Interviewer: The target is a bacterial DUF2971 domain-containing protein.

Target sequence: MNYDETEWKKRYAERSDIGTQIVHLTREREGLGDSIDVLLKILNEKKLEGSTTESGFIVGSRRAVCFQDTPIISLCQNVYYEQTLRKQNNKTKVRYLPIGIAFQKGYAFKKGARPVIYDKTEDAKRYLPEDQWWRIVNFDLENAHRIIDWTHEREWRAPDYFGFSLSETLVVLSNTSAYRAFLKRVKAVDNGLLEKLSGIVVLQGIFR

Starting minibinder: SISLAELDRRGRDFIRNLARDDPATRRRLMRILEDFIRRGGSLEELKRRFLRAVGNKRSYRFMIRLFIFKLKREEERRNQ

In silico complex, binder last:
């Protein structure tokens, strides 16, 4: 059973908990800068580097780039909640404000990105060839006192690295302050970058 | 103004993380920073020397320009 792209997007439009995009969120890196600086480095390089396997986070010998299958609406709700919490509770630290890049699932798929496979690691190794082990995310409900379940992350991965075109790249920024910082910095370093992007979404502005 | 001690600390952190897997470039940039801390000068001059030391390596050049831009902005704010 299959369907065309129009029907596929129509099915996605009927639900608020799914979307056509996957997102890679950036984090600050000591010495290199904040999450916006890291974002600009990635945009300049047009490449996401894969994570190492040294700590066992990625199964197998290949590095992988991680994405979240999170609708933009869900990211907007997180920003709204965090800002509401800050206004009501001065003691509550802002734990996370999403900044990153998003791609259409069809584009990412053609570039090698795939949903992860949730299973007991040793079971998945038995039916997957070794060069696909990077898709494995451990999932084990056998022991009620040691639950392993990451399915809520709705993770996608690409093996080794993820090279991309700026014309396919949607920039995601948490608020107006992040947006102004992004514009000022990109203007100072490579003003032509802005014209090449697919677009920019400022999450705070959606809940105005 | 940003103190030489603060610039030295931040500059070393930047260089170590920028050129983590490139010891030759890391050493060249460290030497430039050390000389700048000793002799002084403008952040624009520091930028030019850093850029010359990394040549045509696009990622290094981009990050160097961004690092210096942010330092200049912070210095301007502190002088107001």
């Amino acid at each position: 059973m299959n369907y065309d792209e129009t029907e596929w997007k129509k099915r996605y439009a009927e639900r608020s908990d799914i979307g056509t995009q996957i997102v890679h969120l950036t984090r600050e890196r000591e010495g290199l800068g904040d999450s916006i600086d890291v974002l600009l480095k990635i945009l300049n390089e047009k490449k996401l580097e894969g994570s190492t396997t040294e700590s066992g986070f990625i199964v197998g010998s290949r590095r992988a780039v991680c994405f979240q299958d999170t609708p933009i609406i869900s990211l907007c709700q997180n920003v709204y909640y965090e800002q509401t919490l800050r206004k009501q509770n001065n003691k509550t630290k802002v734990r996370y404000l999403p900044i990153g890049i998003a791609f259409q699932k069809g584009y990412a798929f053609k570039k090698g990105a795939r949903p992860v496979i949730y299973d007991k690691t040793e079971d998945a190794k038995r039916y997957l060839p070794e060069d696909q082990w990077w898709r494995i995310v451990n999932f084990d409900l056998e022991n009620a006192h040691r639950i392993i379940d990451w399915t809520h992350e709705r993770e996608w991965r690409a093996p080794d690295y993820f090279g991309f075109s700026l014309s396919e790249t949607l920039v995601v920024l948490s608020n107006t302050s992040a947006y102004r910082a992004f514009l000022k910095r990109v203007k100072a370093v490579d003003n032509g970058l802005l014209e090449k992007l697919s677009g920019i979404v400022v999450l705070q502005g959606i809940f105005r | 103004s940003i103190s030489l001690a603060e610039l030295d600390r931040r500059g070393r952190d930047f260089i170590r993380n920028l050129a983590r897997d490139d010891p030759a470039t890391r050493r060249r940039l460290m030497r430039i920073l050390e000389d700048f801390i000793r002799r002084g000068g403008s952040l624009e001059e520091l930028k030019r020397r850093f850029l010359r030391a990394v040549g045509n390596k696009r990622s290094y050049r981009f990050m160097i320009r961004l690092f210096i831009f942010k330092l200049k902005r912070e210095e301007e704010r502190r002088n107001q």

All structures and binding outcomes here are computed predictions, not measurements.

Would the binder change K70W be a gain or a loss for binding?

Designer: A large predicted loss. K70, on the binder's fourth helix, forms a salt bridge with target D37 and lies against target R185. Bulky, neutral tryptophan cannot replace that charge pair, and no reliable bound arrangement emerges. The starting design remains the template, our running best.

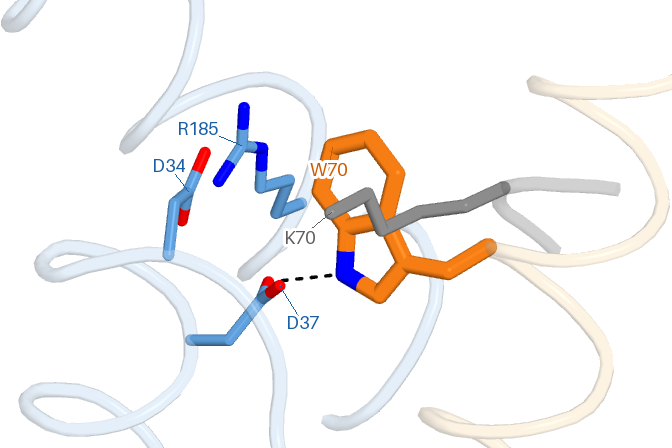
K70W near target D34, D37 and R185, with the old side chain gray, the new one orange and target residues blue. These views use one predicted model apiece and draw its polar contacts as dashes; the text counts only contacts that most of the models share.

Interviewer: Tell me whether F14Y binds better or worse than the template.

Designer: Neither; predicted binding is about equal. On helix 1, phenylalanine grazes target G31, while tyrosine rests against target L32. Binder N17 also loses its hydrogen bond to the target's E30 backbone. F14 stays.

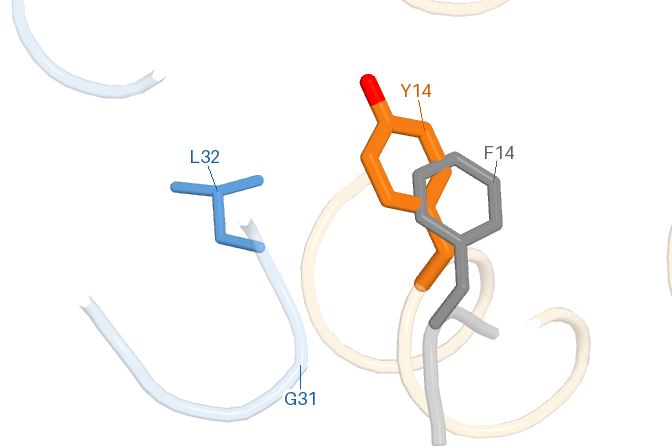
F14Y with target G31 and L32.

Interviewer: Does L66K leave affinity intact?

Designer: No, predicted affinity drops sharply. L66, on helix 4, nestles among target D37, L40, R185 and V189. With lysine, the binder cannot be placed confidently, probably because burying a charge beside those hydrophobic groups is costly.

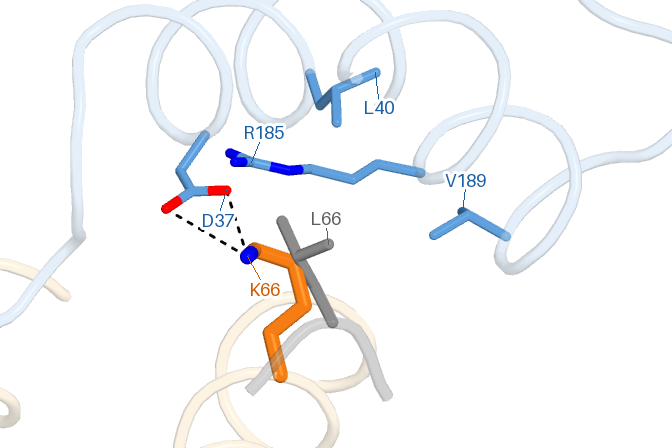
L66K with target D37, L40, R185 and V189.

Interviewer: Does the R58N/R73E candidate still hold onto the target as well?

Designer: Yes, and even better, by prediction. Both helix 4 arginines sit near positive target residues, R58 by K46 and R73 by K184. Now N58 hydrogen-bonds to target N44, and E73 forms a salt bridge with K184. Trading repulsion for attraction plausibly helps, though neither change can be credited alone. This becomes the template.

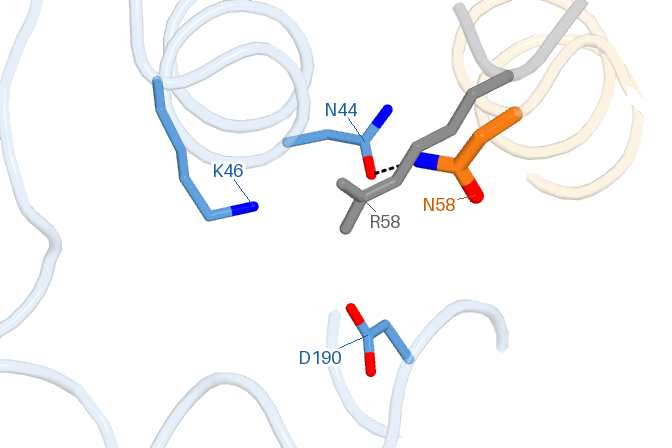
R58N with target N44, K46 and D190.

Interviewer: Would N58M be a gain or a loss?

Designer: A large loss in modelled binding. Methionine only brushes target N44 and lacks the amide that hydrogen-bonds to it, suggesting that this polar contact matters.

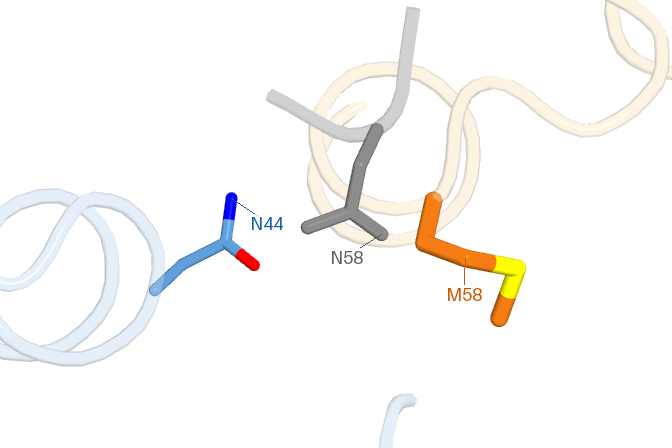
N58M with target N44.

Interviewer: Is binding better or worse with M63H/L66K?

Designer: Far worse, as modelled. Binder M63 normally lies against target K41, and L66 against the patch around target L40. The candidate finds no convincing placement. L66K is already damaging alone, so the histidine's effect is unclear.

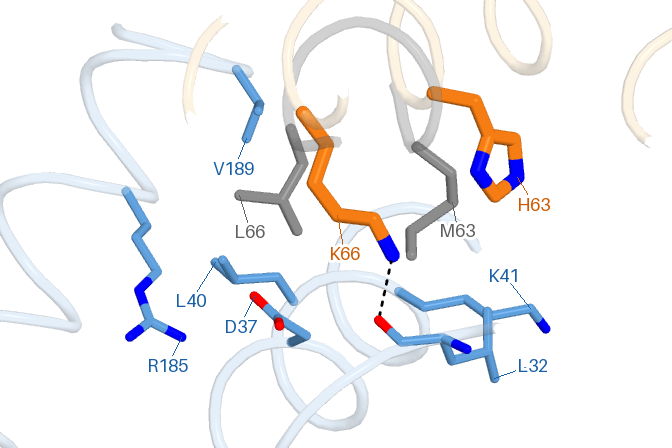
M63H/L66K with target L32, D37, L40, K41, R185 and V189.

Interviewer: Does E73D leave affinity unchanged?

Designer: No, predicted affinity actually increases. Both acids form a salt bridge with target K184, so the contacts don't explain the gain. Perhaps the shorter aspartate gives up less freedom on pairing. D73 joins the template.

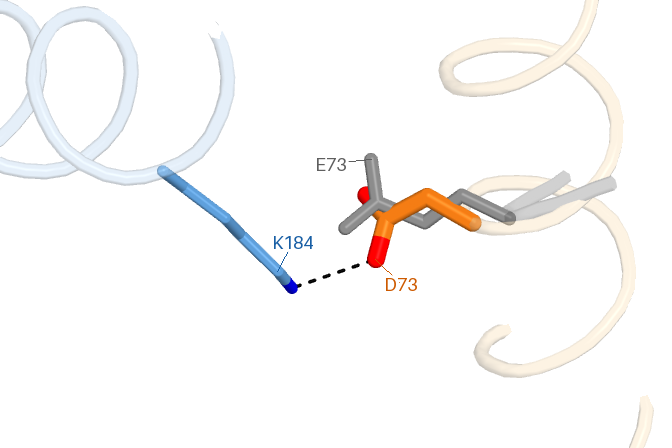
E73D with target K184.

Interviewer: On this template, does L66K hold on as well as before?

Designer: No, it is predicted to hold far less well. Leucine's fit against target L40 and V189 again gives way to an uncertain complex. The improved polar contacts elsewhere apparently cannot compensate.

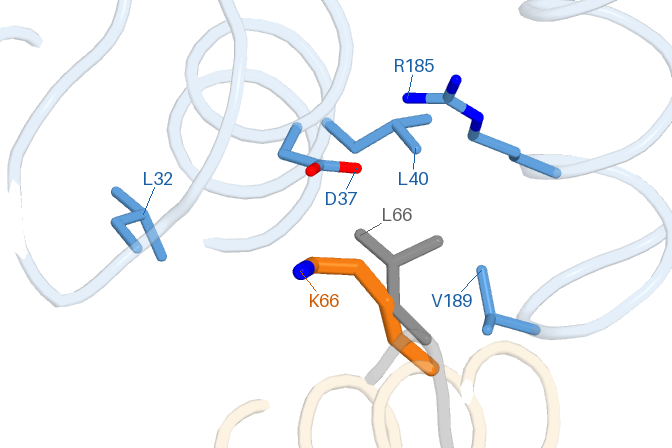
L66K with target L32, D37, L40, R185 and V189.

Interviewer: Is K70I a gain or a loss?

Designer: A large computed loss. In this template, binder K70 forms salt bridges with both D34 and D37 of the target. Isoleucine can pair with neither, and no dependable binding mode appears. Those acids seem to outweigh lysine's closeness to the target's positive R185.

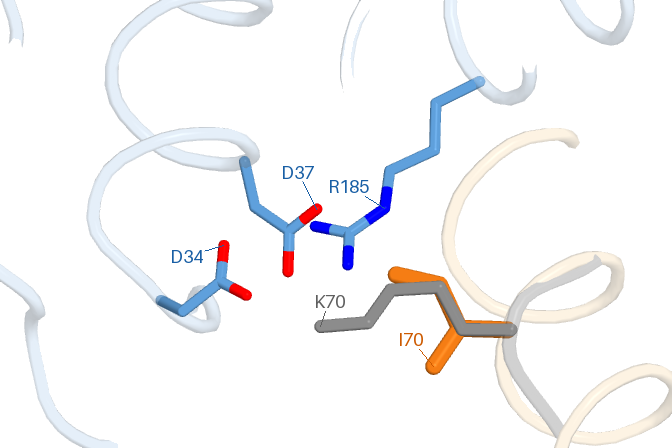
K70I with target D34, D37 and R185.

Interviewer: Tell me whether N17K leaves binding better or worse.

Designer: Worse, by prediction. At this helix 1 position, both side chains hydrogen-bond to the target's E30 backbone and touch its G31 and L32. The contacts don't account for the decline.

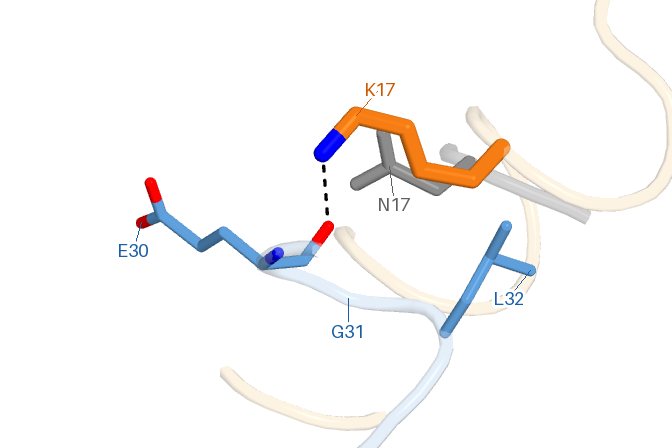
N17K with target E30, G31 and L32.

Interviewer: Does L18V/F69Q preserve affinity?

Designer: No, expected affinity falls steeply. Binder residue 18 skims target L32 either way. F69, on helix 4, spreads across target K184, R185 and A188, whereas glutamine keeps only A188. Binder K70 also loses its bridge to target D34 and its packing against R185. The missing ring is the likelier cause, but this candidate doesn't isolate it.

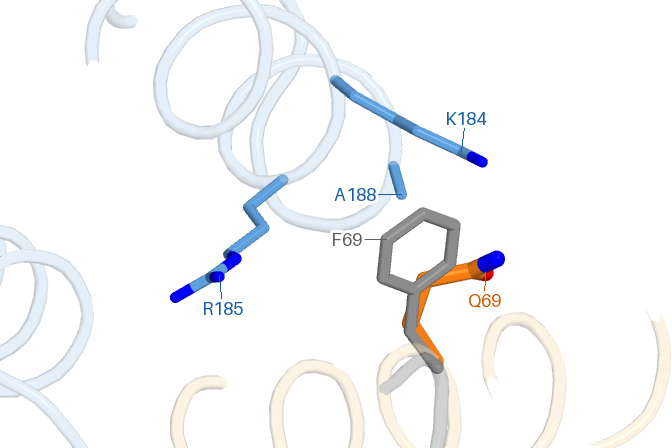
F69Q with target K184, R185 and A188.

Interviewer: Does D13H/F69Q still hold on as well as the template?

Designer: No, its modelled hold is much weaker. Histidine removes a negative charge on helix 1 near target E30, but makes only glancing contact with E30 and G31. Q69 again retains just target A188, and binder K70 stops resting against target R185. Suspicion falls on F69Q, shared by both pairs, though neither tests it alone.

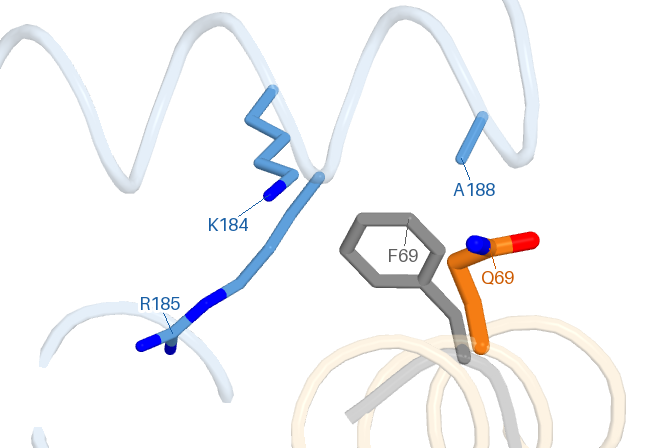
F69Q beside target K184, R185 and A188.

Interviewer: Would F69V/K70Y be a gain or a loss?

Designer: A large predicted loss. The binder gives up both the ring lying across target K184, R185 and A188 and the charge pairing with target D34 and D37. Its placement becomes unreliable, and the blame can't be divided between the changes.

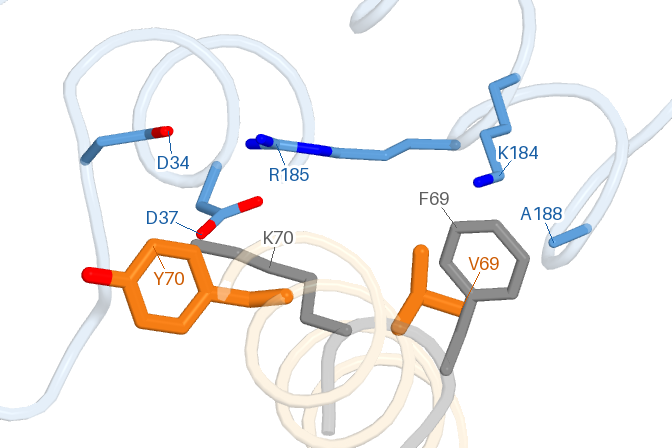
F69V/K70Y with target D34, D37, K184, R185 and A188.

Interviewer: Does F62Q leave binding better or worse?

Designer: Far worse in the predictions. F62, on helix 4, sits against target L40, N44, V189 and D190. Glutamine yields no trustworthy complex, probably because a polar amide covers the leucine and valine poorly compared with an aromatic ring.

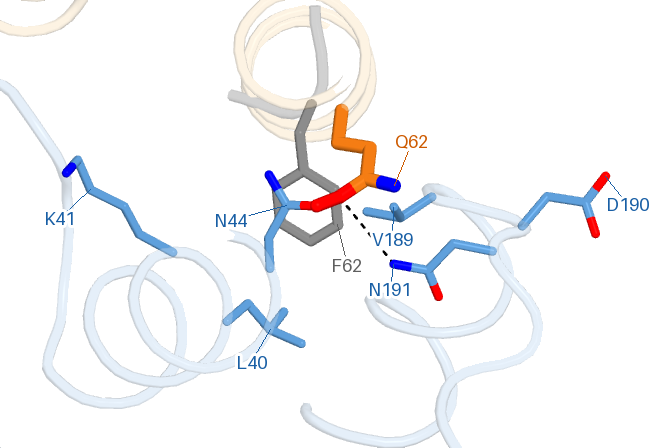
F62Q with target L40, K41, N44, V189, D190 and N191.

Interviewer: Does D13V leave affinity intact?

Designer: Yes, predicted affinity is about the same. Valine removes the like charge near target E30 and settles against E30 and G31. Neither effect seems to count for much, so the template keeps D13.

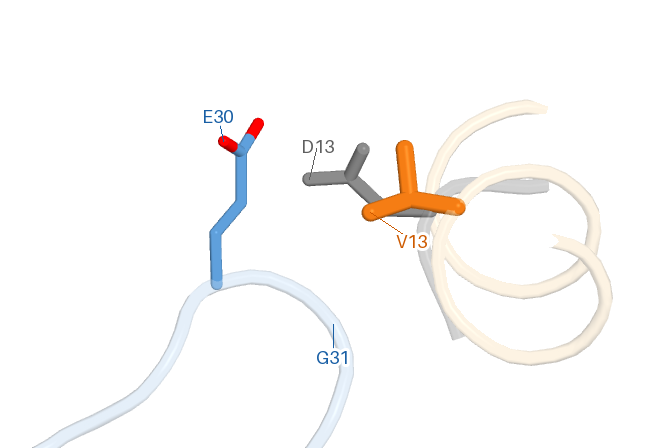
D13V with target E30 and G31.

Interviewer: Does F69A hold onto the target as well as before?

Designer: No, it is expected to hold less well. Alanine loses target K184 and R185 and scarcely reaches A188, while binder F62 loses contact with target D190. The ring likely earns its place by covering the hydrocarbon stems of the two basic residues.

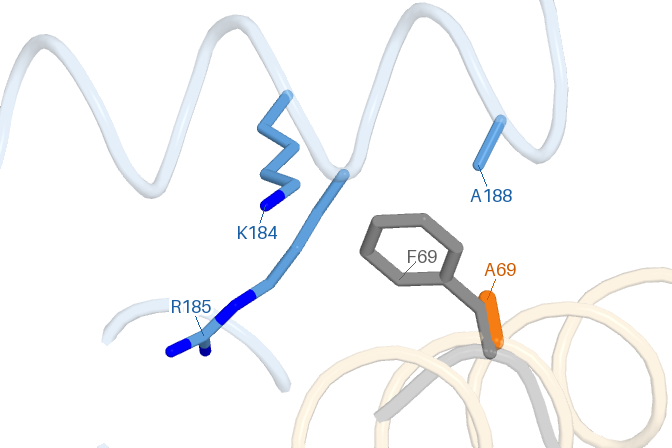
F69A with target K184, R185 and A188.

Interviewer: Would N17A be a gain or a loss?

Designer: A large predicted gain. Alanine gives up the hydrogen bond to the target's E30 backbone but stays against G31 and L32, and binder M63 now meets target L32 too. A small side chain may let this target loop settle more snugly, which would also fit the longer lysine faring worse. A17 joins the template.

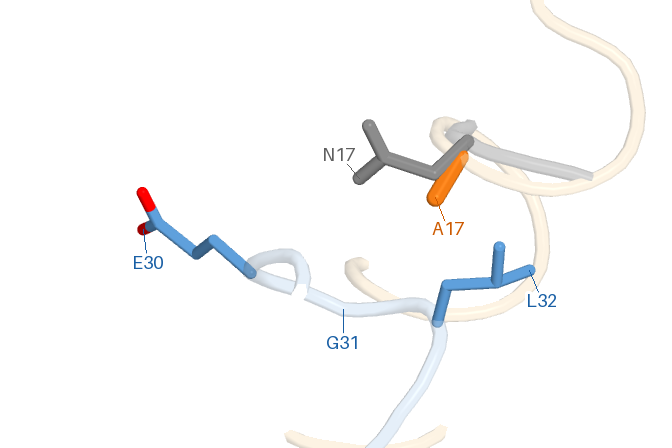
N17A with target E30, G31 and L32.

Interviewer: Tell me whether S59Y binds better or worse than the template.

Designer: Worse, as computed. S59, on helix 4, hydrogen-bonds to target E45. Tyrosine instead leans on target K41, and binder R65 gains a hydrogen bond to the target's V189 backbone. These apparently don't make up for losing the small polar partner of E45, so S59 stays.

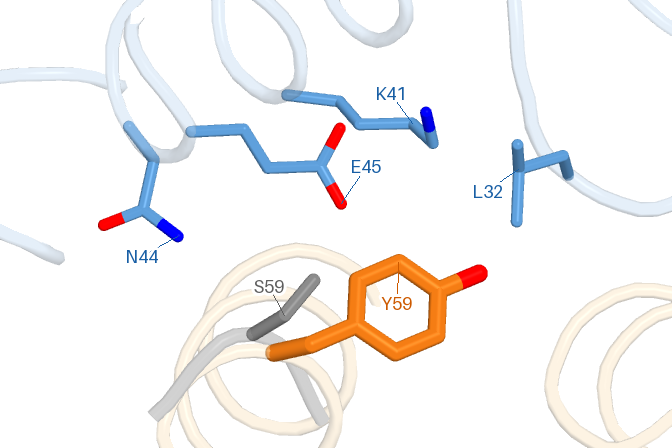
S59Y with target L32, K41, N44 and E45.

Interviewer: Which design comes out best overall?

Designer: The one carrying N17A/R58N/R73D. It has a confidently modelled interface and is predicted to bind far better than the start.

Its sequence: SISLAELDRRGRDFIRALARDDPATRRRLMRILEDFIRRGGSLEELKRRFLRAVGNKNSYRFMIRLFIFKLKDEEERRNQ

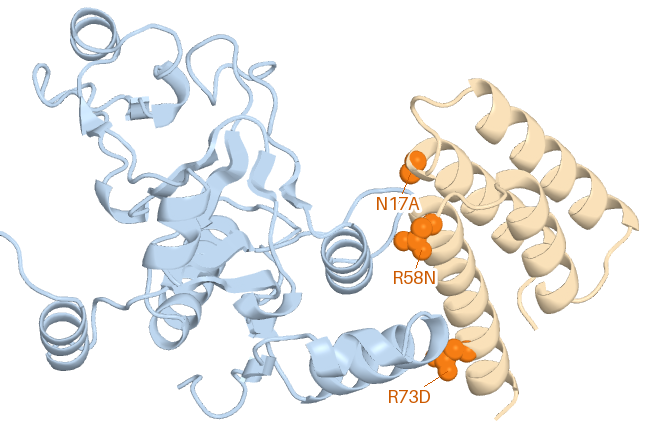
The whole final complex, with the target pale blue, the binder pale orange and side chains that differ from the start as orange spheres.

Interviewer: What does this target want from a binder?

Designer: The predictions favor an interface carried by helix 4, with a hydrophobic center. Binder F62 and L66 cover target L40 and V189, while the ring of F69 lies across target K184, R185 and A188.

Around that center, they favor matched polar partners: positive K70 for target D34 and D37, a short acid at 73 for target K184, and hydrogen bonds from N58 and S59 to target N44 and E45. On helix 1, alanine at 17 suits the target's G31 and L32 better than the larger, hydrogen-bonding residues tried, while D13V and F14Y make little difference.

They argue against putting charged or polar side chains in the hydrophobic center, shrinking F69, replacing K70 with a neutral hydrophobic residue, or swapping the small polar residues at 58 and 59 for bulkier ones.